Designing a minibinder against a Pseudomonas DUF2513 protein

The target is a DUF2513 domain-containing protein from an unclassified Pseudomonas, possibly one domain of it.

Target sequence: MRRDMDLMRLVVLEVEKDHQGPNTLIEYEDFDHHMVIDGFTAAEVEYHLRLAIQSKFFEIPGNAGGLYIFSGLTPAGHDFADSVRDEKIWKMTKEGALKAGGFTFELLGQLAKGLVKQQLEKHTGVAL

Starting binder: SDELFEEMASFVARKLGYRRVAVLPIVLRNEKGEWVGGALFTLENERGEIIQVRLFKDNGIYDVAILDGDSLAKAKFTKEELRELVSQ

Co-folded model of the target and the binder:
């Protein structure tokens, strides 16, 4: 199964959206009925949730690694979510990463920050 | 909080030689897409080893998982089945 960066984005954003507070855990169990993402199968969604866990985007409470239980996003997960939330920035970030010869989450974050800086300079007319 | 959550966590702690050290609320979606609530209990033995008991209730059914980094066991109980179990 191939990694799809659009699905990586959508999975992380869904967990961020579903998180109800700093003291409440969230669990995902049934991918046929929960975290259903248009254009992707349940198996693809679960695989990308596992990739996001391996990328250290989610905080796992104690010894609960046997199930998909999260206390929230890690700082790295938040940085990724912030970098990919805007669809226009995301589209440009993907194009930049493909031109650079591939994807790393650090590269995506750096490209997204640079694109935001360029947009601010364009709107304000001030070099940052 | 559900009294049977507390009783089940205490039952597991007693049977396995652990003590409860923490509890956190947990949520997940049911088949209707509604958020249902539960609890994650953290248990510790005298050697400092950790297991966790995750419980939620949906439509009168108690879903129980015992975790040690990988899932040890999962089972579903009616209220009466769970009452009978924890009374032992």
């Amino acid at each position: 199964m191939r990694r799809d960066m659009d699905l990586m984005r959508l999975v992380v954003l869904e967990v961020e959206k579903d998180h109800q507070g700093p003291n409440t855990l969230i669990e995902y169990e049934d991918f046929d009925h929960h975290m259903v993402i248009d254009g992707f199968t349940a198996a693809e969604v679960e695989y990308h949730l596992r990739l996001a866990i391996q990328s250290k985007f989610f905080e796992i409470p104690g010894n609960a690694g046997g199930l998909y239980i999260f206390s929230g996003l890690t700082p790295a997960g938040h940085d990724f979510a912030d970098s990919v939330r805007d669809e226009k920035i995301w589209k440009m970030t993907k194009e930049g990463a493909l031109k650079a010869g591939g994807f790393t989450f650090e590269l995506l974050g750096q490209l997204a920050k640079g694109l935001v800086k360029q947009q601010l300079e364009k709107h304000t007319g001030v070099a940052l | 909080s559900d009294e049977l959550f507390e009783e089940m966590a205490s039952f597991v702690a007693r049977k396995l030689g652990y003590r409860r050290v923490a509890v956190l609320p947990i949520v997940l979606r049911n088949e209707k897409g509604e958020w249902v609530g539960g609890a994650l209990f953290t248990l510790e033995n005298e050697r400092g080893e950790i297991i966790q008991v995750r419980l939620f209730k949906d439509n009168g059914i108690y879903d129980v998982a015992i975790l040690d980094g990988d899932s040890l066991a999962k089972a579903k109980f009616t209220k009466e089945e769970l009452r009978e179990l924890v009374s032992q």

All structures and binding effects described here are computed predictions, not measurements.

1. What does Q52F+F77Y do? The binder's Gln52, on strand 3, lies against target Gly62 and Asn63 and hydrogen-bonds to the backbone of Asn63 and Ala64, while its Phe77 has no steady target contact. Result: The candidate is a better predicted binder and becomes the best design so far. Phe52 gives up the hydrogen bonds but rests on target Gly62, Asn63 and Ala64, and Tyr77 stays out of contact. A flat ring may suit this loop of small residues, though neither mutation is tested alone.

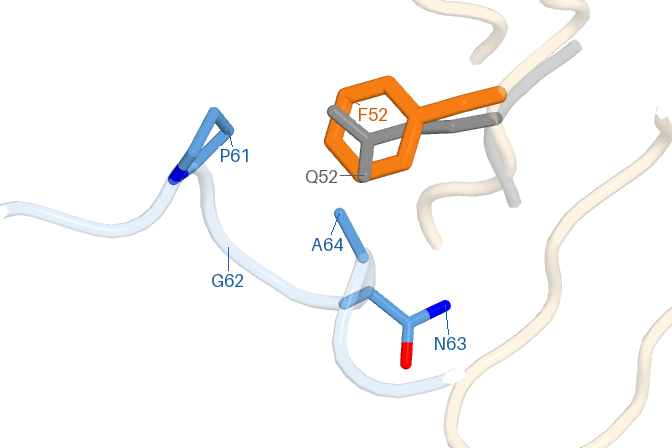
Q52F beside target Pro61 to Ala64, with the old side chain gray, the new one orange and target residues blue. Throughout, dashed lines are the polar contacts of just the one model drawn; some don't hold up in repeat predictions, and the text doesn't count them.

2. How does I51F fare next door, where the binder's Ile51 just grazes target Asn63? Result: Predicted affinity decreases, and the mutation is dropped. Phe51 makes no steady target contact. So small a loss explains little; the larger ring may fit poorly within the binder itself.

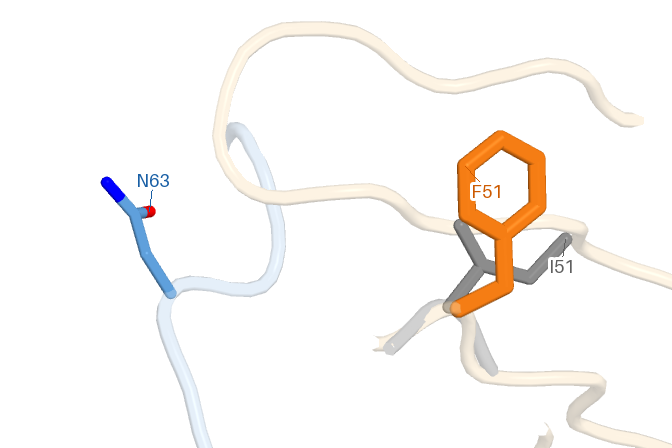
I51F with target Asn63.

3. What happens with L28R? The binder's Leu28, on strand 1, rests against target Glu27. Result: The modelled interface improves greatly, making this the best design so far. Arg28 still lies against target Glu27, reaches His34 and forms salt bridges with Glu27 and Glu29. The binder's Phe56 also comes to touch Glu27. Arginine probably suits this acidic patch because its long stem preserves packing while its positive tip pairs with the carboxylates.

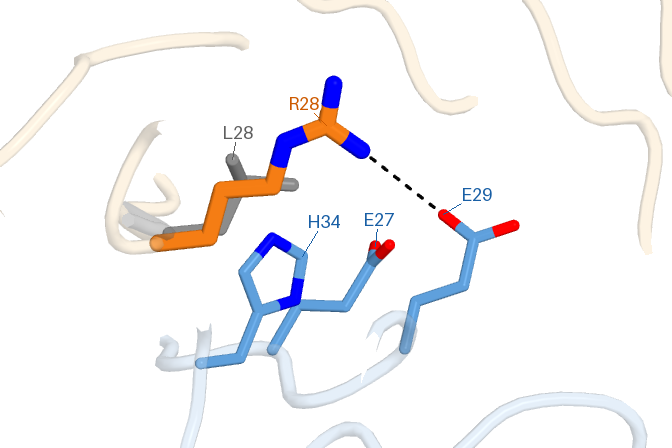
L28R with target Glu27, Glu29 and His34.

4. What follows from I26E+V27I, on the same strand? The binder's Ile26 contacts target Leu25, Ile26, Glu27 and Ile69. Its Val27 touches target Gln20, Thr24 and Ile26 and forms backbone hydrogen bonds with Leu25 and Glu27. Result: This is a far poorer predicted binder and is discarded. It cannot be placed reliably on the target, so its contacts are unknown. Putting a negative charge among hydrophobic side chains and near target Glu27 is a plausible cause, but the bulkier Ile27 could contribute.

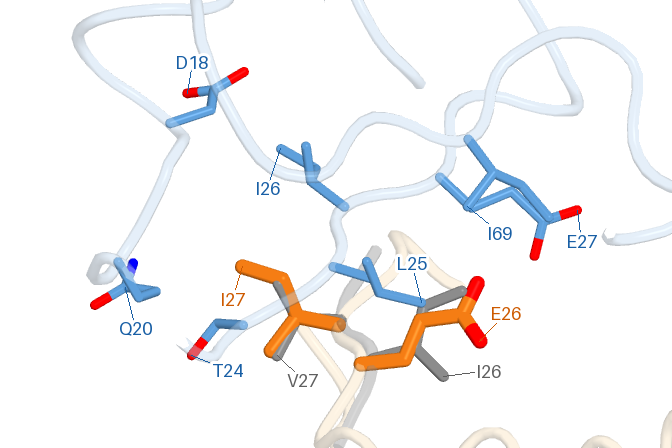
I26E+V27I with target Gln20, Thr24 to Glu27, and Ile69.

5. Does E31A+K74R make a difference? The binder's Glu31, in a loop, touches target His33, and its Lys74 forms a salt bridge with target Glu29. Result: Predicted affinity is about the same, so neither is kept. Ala31 loses its contact, Arg74 preserves the bridge, and a few strand 1 contacts lapse. Either positive side chain appears to serve at position 74.

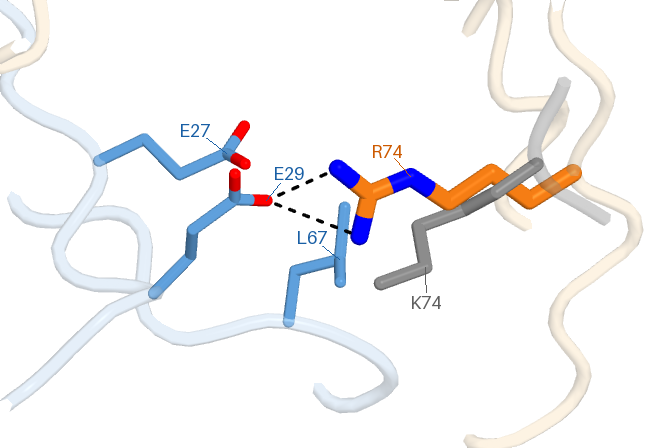
K74R with target Glu27, Glu29 and Leu67.

6. What about D70N, which neutralizes a binder loop residue that brushes target Gly65 and Gly66? Result: The modelled interface holds level, and Asp70 stays. Asn70 skims target Ala64. The binder's Leu72 gains contacts with target Ala64 and Gly65, while some with Asn63 and His34 disappear elsewhere. The charge at this peripheral position seems unimportant.

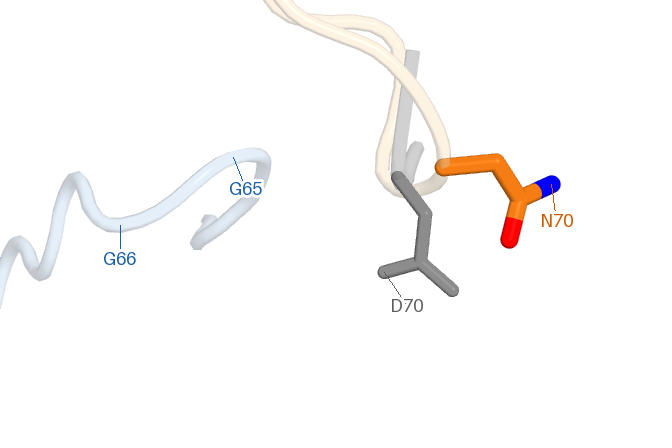
D70N with target Gly65 and Gly66.

7. How does P25S affect strand 1? The binder's Pro25 sits against target Thr24 and shares a backbone hydrogen bond with target Leu25. Result: Predicted affinity hardly moves, and the mutation is set aside. Ser25 loses the Thr24 contact but keeps the hydrogen bond, which needs no particular side chain.

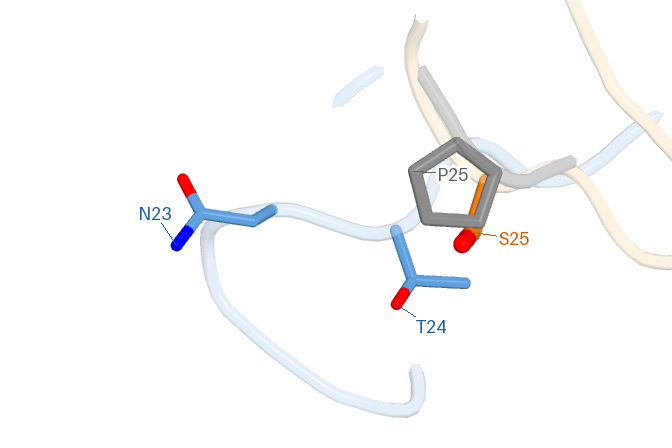
P25S with target Asn23 and Thr24.

8. What comes of L24I, where the binder's Leu24 leans on target Leu25? Result: The candidate is an equivalent predicted binder and is not adopted. Ile24 touches target Leu25 and Asn23, while the binder's Pro25 parts from target Thr24. The two similarly hydrophobic isomers seem interchangeable here.

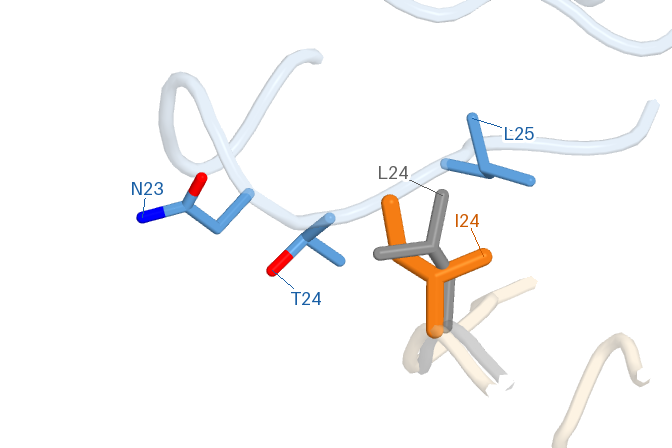
L24I with target Asn23, Thr24 and Leu25.

9. What is the effect of V27A+D68S? The binder's Val27 fits against target Gln20, Thr24 and Ile26, and its Asp68 hydrogen-bonds to target Asn63. Result: The modelled interface deteriorates, and both are rejected. Ala27 keeps its backbone hydrogen bonds but loses its packing, and Ser68 has no steady contact. The binder's Pro25 also loses its hold on target Thr24 and Leu25. Alanine may be too small to seat the strand, although the change at 68 could share the cost.

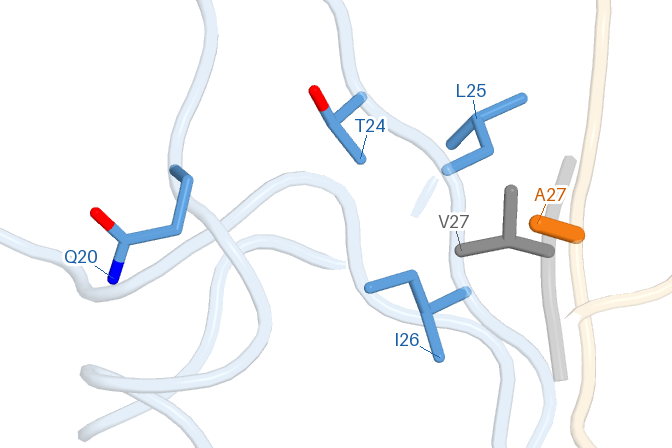
V27A with target Gln20, Thr24, Leu25 and Ile26.

10. How does E31D+F52Y compare? In the best design so far, Glu31 touches target His33, and Phe52 covers target Asn63 and Ala64. Result: Predicted affinity is essentially unchanged, so the pair is left behind. Asp31 still meets His33 but sits near the like charge of target Asp30. Tyr52 covers target Gly62 to Ala64, apparently doing much the same job as phenylalanine.

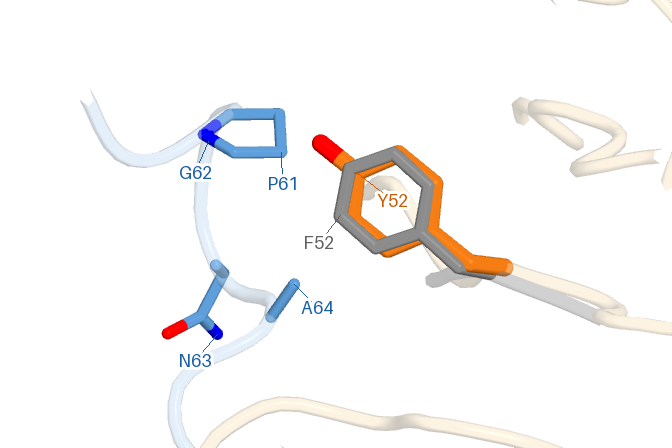
F52Y with target Pro61 to Ala64.

11. What if P25H puts an imidazole ring where the binder's proline meets target Thr24 and Leu25? Result: The modelled interface neither improves nor deteriorates, and Pro25 remains. His25 keeps both the packing and the backbone hydrogen bond, though the binder's Ile26 slips off target Ile26. As with serine, side-chain identity seems to matter little.

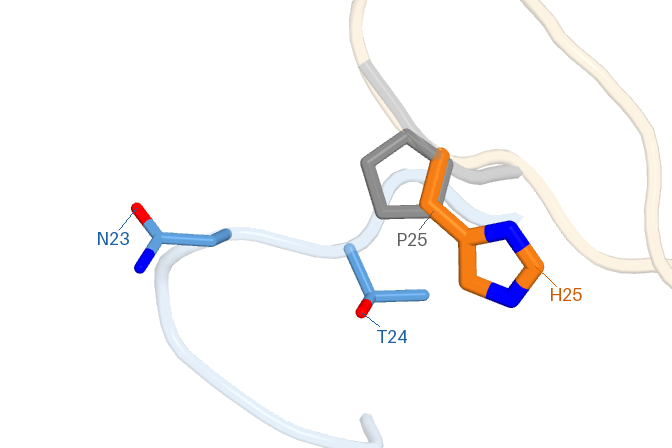
P25H with target Asn23 and Thr24.

12. What does R28Q+R54E bring? Both binder arginines lie against target Glu27 and form salt bridges with it and Glu29; Arg28 also touches target His34. Result: Predicted affinity is lower, and the arginines are retained. Gln28 merely touches Glu27, Glu54 brings a negative charge close to it, and several other contacts fade. Lost salt bridges and added repulsion probably explain the decline, but the two mutations' shares cannot be separated.

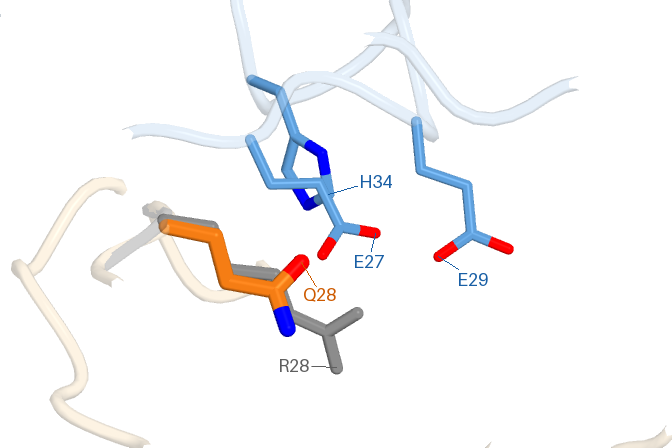
R28Q with target Glu27, Glu29 and His34.

13. What does L40F change on strand 2, where the binder's Leu40 contacts target Leu25 and Ile69? Result: The candidate is a comparable predicted binder and is not carried forward. Phe40 keeps both contacts and reaches target Pro61, but binder positions 50 and 52 lose their contacts with target Asn63 and Ala64. The hydrophobic patch seems to accept a ring, perhaps with gains and losses cancelling.

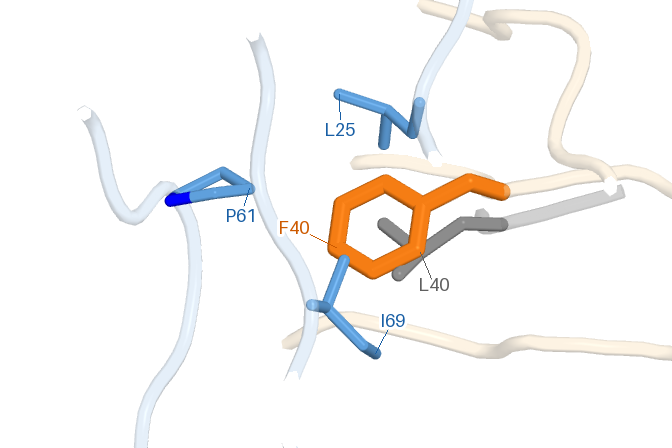
L40F with target Leu25, Pro61 and Ile69.

14. And the combination P25A+L40F? The binder's Pro25 meets target Thr24 and Leu25, and its Leu40 meets target Leu25 and Ile69. Result: There is no clear shift in predicted affinity, and neither is taken up. Ala25 keeps only the backbone hydrogen bond, Phe40 retains leucine's partners, and a few contacts elsewhere lapse. This fits the tolerance each position shows separately.

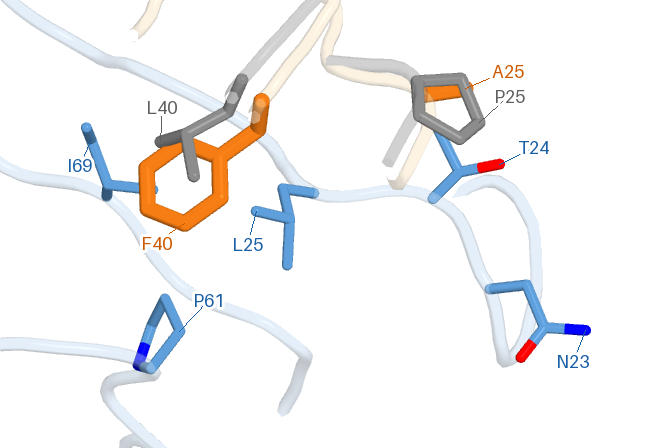
P25A+L40F with target Thr24, Leu25, Pro61 and Ile69.

15. What happens when F52I replaces the binder's ring on target Asn63 and Ala64 with a branched side chain? Result: The modelled interface is about as good as before, and Phe52 stays. Ile52 touches the same two residues. The binder's Ile50 gains packing against Asn63, while its Asp68 and Gly69 lose their hydrogen bonds to it. Nonpolar bulk therefore seems sufficient at 52, aromatic or not.

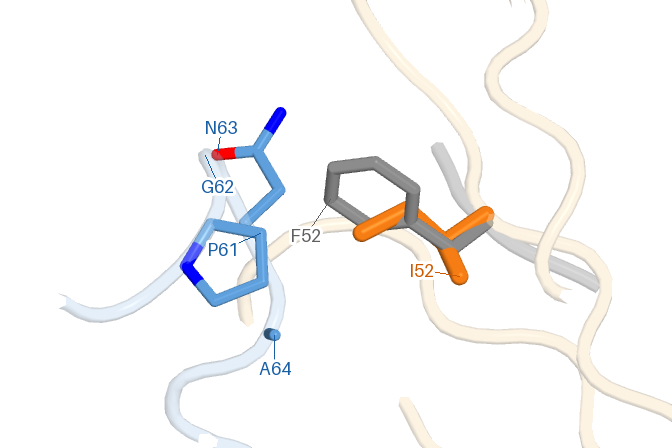
F52I with target Pro61 to Ala64.

16. How does I50Y+F56R turn out on strand 3? The binder's Ile50 hydrogen-bonds through its backbone to target Asn63, and its Phe56 rests on target Glu27. Result: The candidate is a poorer predicted binder and is dropped. Arg56 forms salt bridges with target Glu27 and Glu29, but Tyr50 has no steady contact, and strand 1 loses packing against target Ile26 and His34. Another arginine may add little where the glutamates already have partners, or the tyrosine may be responsible.

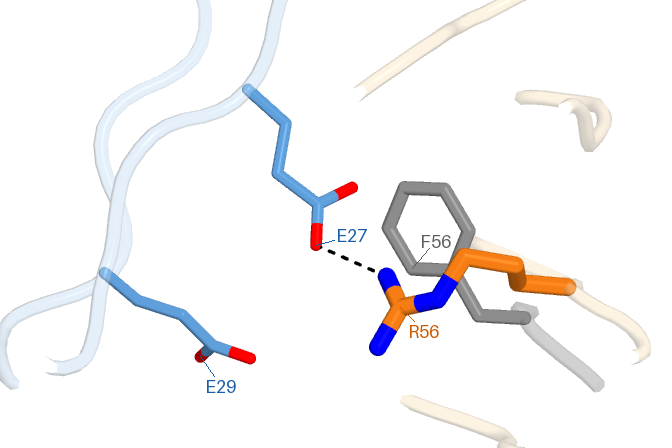
F56R with target Glu27 and Glu29.

17. What does F52Y+L72K do? The binder's Phe52 lies on target Asn63 and Ala64, and its Leu72, on strand 5, touches target Leu67. Result: Predicted affinity stays roughly level, so neither is kept. Both new residues preserve those contacts, and each adds a hydrogen bond to the target backbone, Tyr52 at Asn63 and Lys72 at Gly66. Such bonds may gain little because they replace bonds to water.

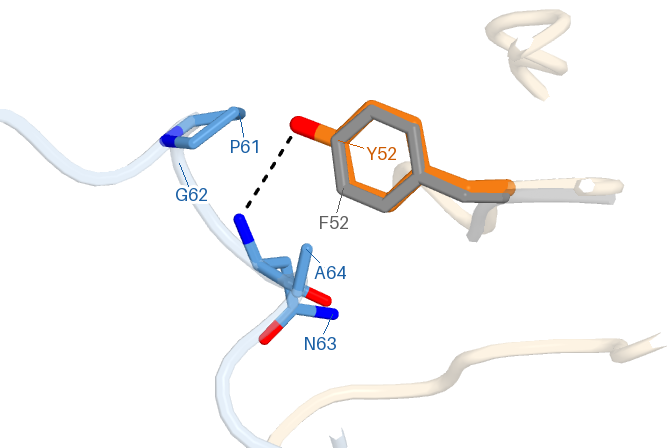
F52Y with target Pro61 to Ala64.

The best design overall is candidate 3, which carries L28R+Q52F+F77Y and is a far better predicted binder than the starting design.

Final binder: SDELFEEMASFVARKLGYRRVAVLPIVRRNEKGEWVGGALFTLENERGEIIFVRLFKDNGIYDVAILDGDSLAKAKYTKEELRELVSQ

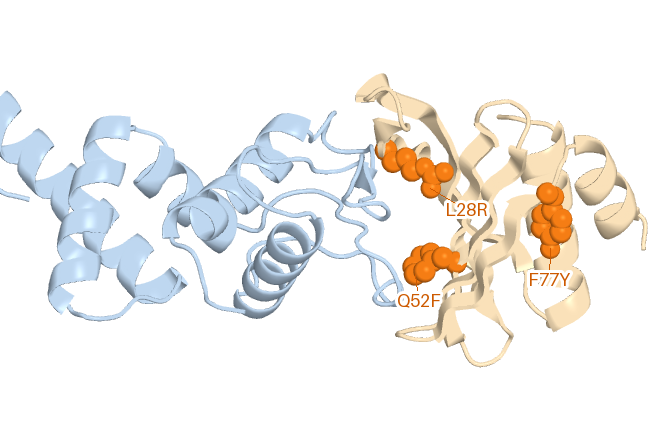
The whole final complex, with the target pale blue, the binder pale orange and side chains that differ from the start as orange spheres.

Against this target, the predictions favor a binder strand that pairs backbone to backbone with target Leu25 and Glu27, with hydrophobic Ile26 and Val27 packed alongside. Binder positions 24 and 40 meet target Leu25, taking leucine or isoleucine at 24 and leucine or phenylalanine at 40. The binder's Arg29 and Trp35 contact target Asp18 but are never varied.

They also favor positive charge facing target Glu27 and Glu29. Arg28 gives the clearest single gain in predicted affinity, and it is joined by Arg54 and by lysine or arginine at 74. Over target Asn63 and Ala64, binder position 52 accepts phenylalanine, tyrosine or isoleucine. Positions 25, 31, 70 and 72 tolerate the changes tried.

The predictions argue against phenylalanine at binder position 51. Less certainly, since these mutations come in pairs, they discourage acidic residues at 26 or 54, resizing Val27, removing Asp68, and combining Tyr50 with Arg56. Extra hydrogen bonds or salt bridges do not by themselves ensure a better predicted binder.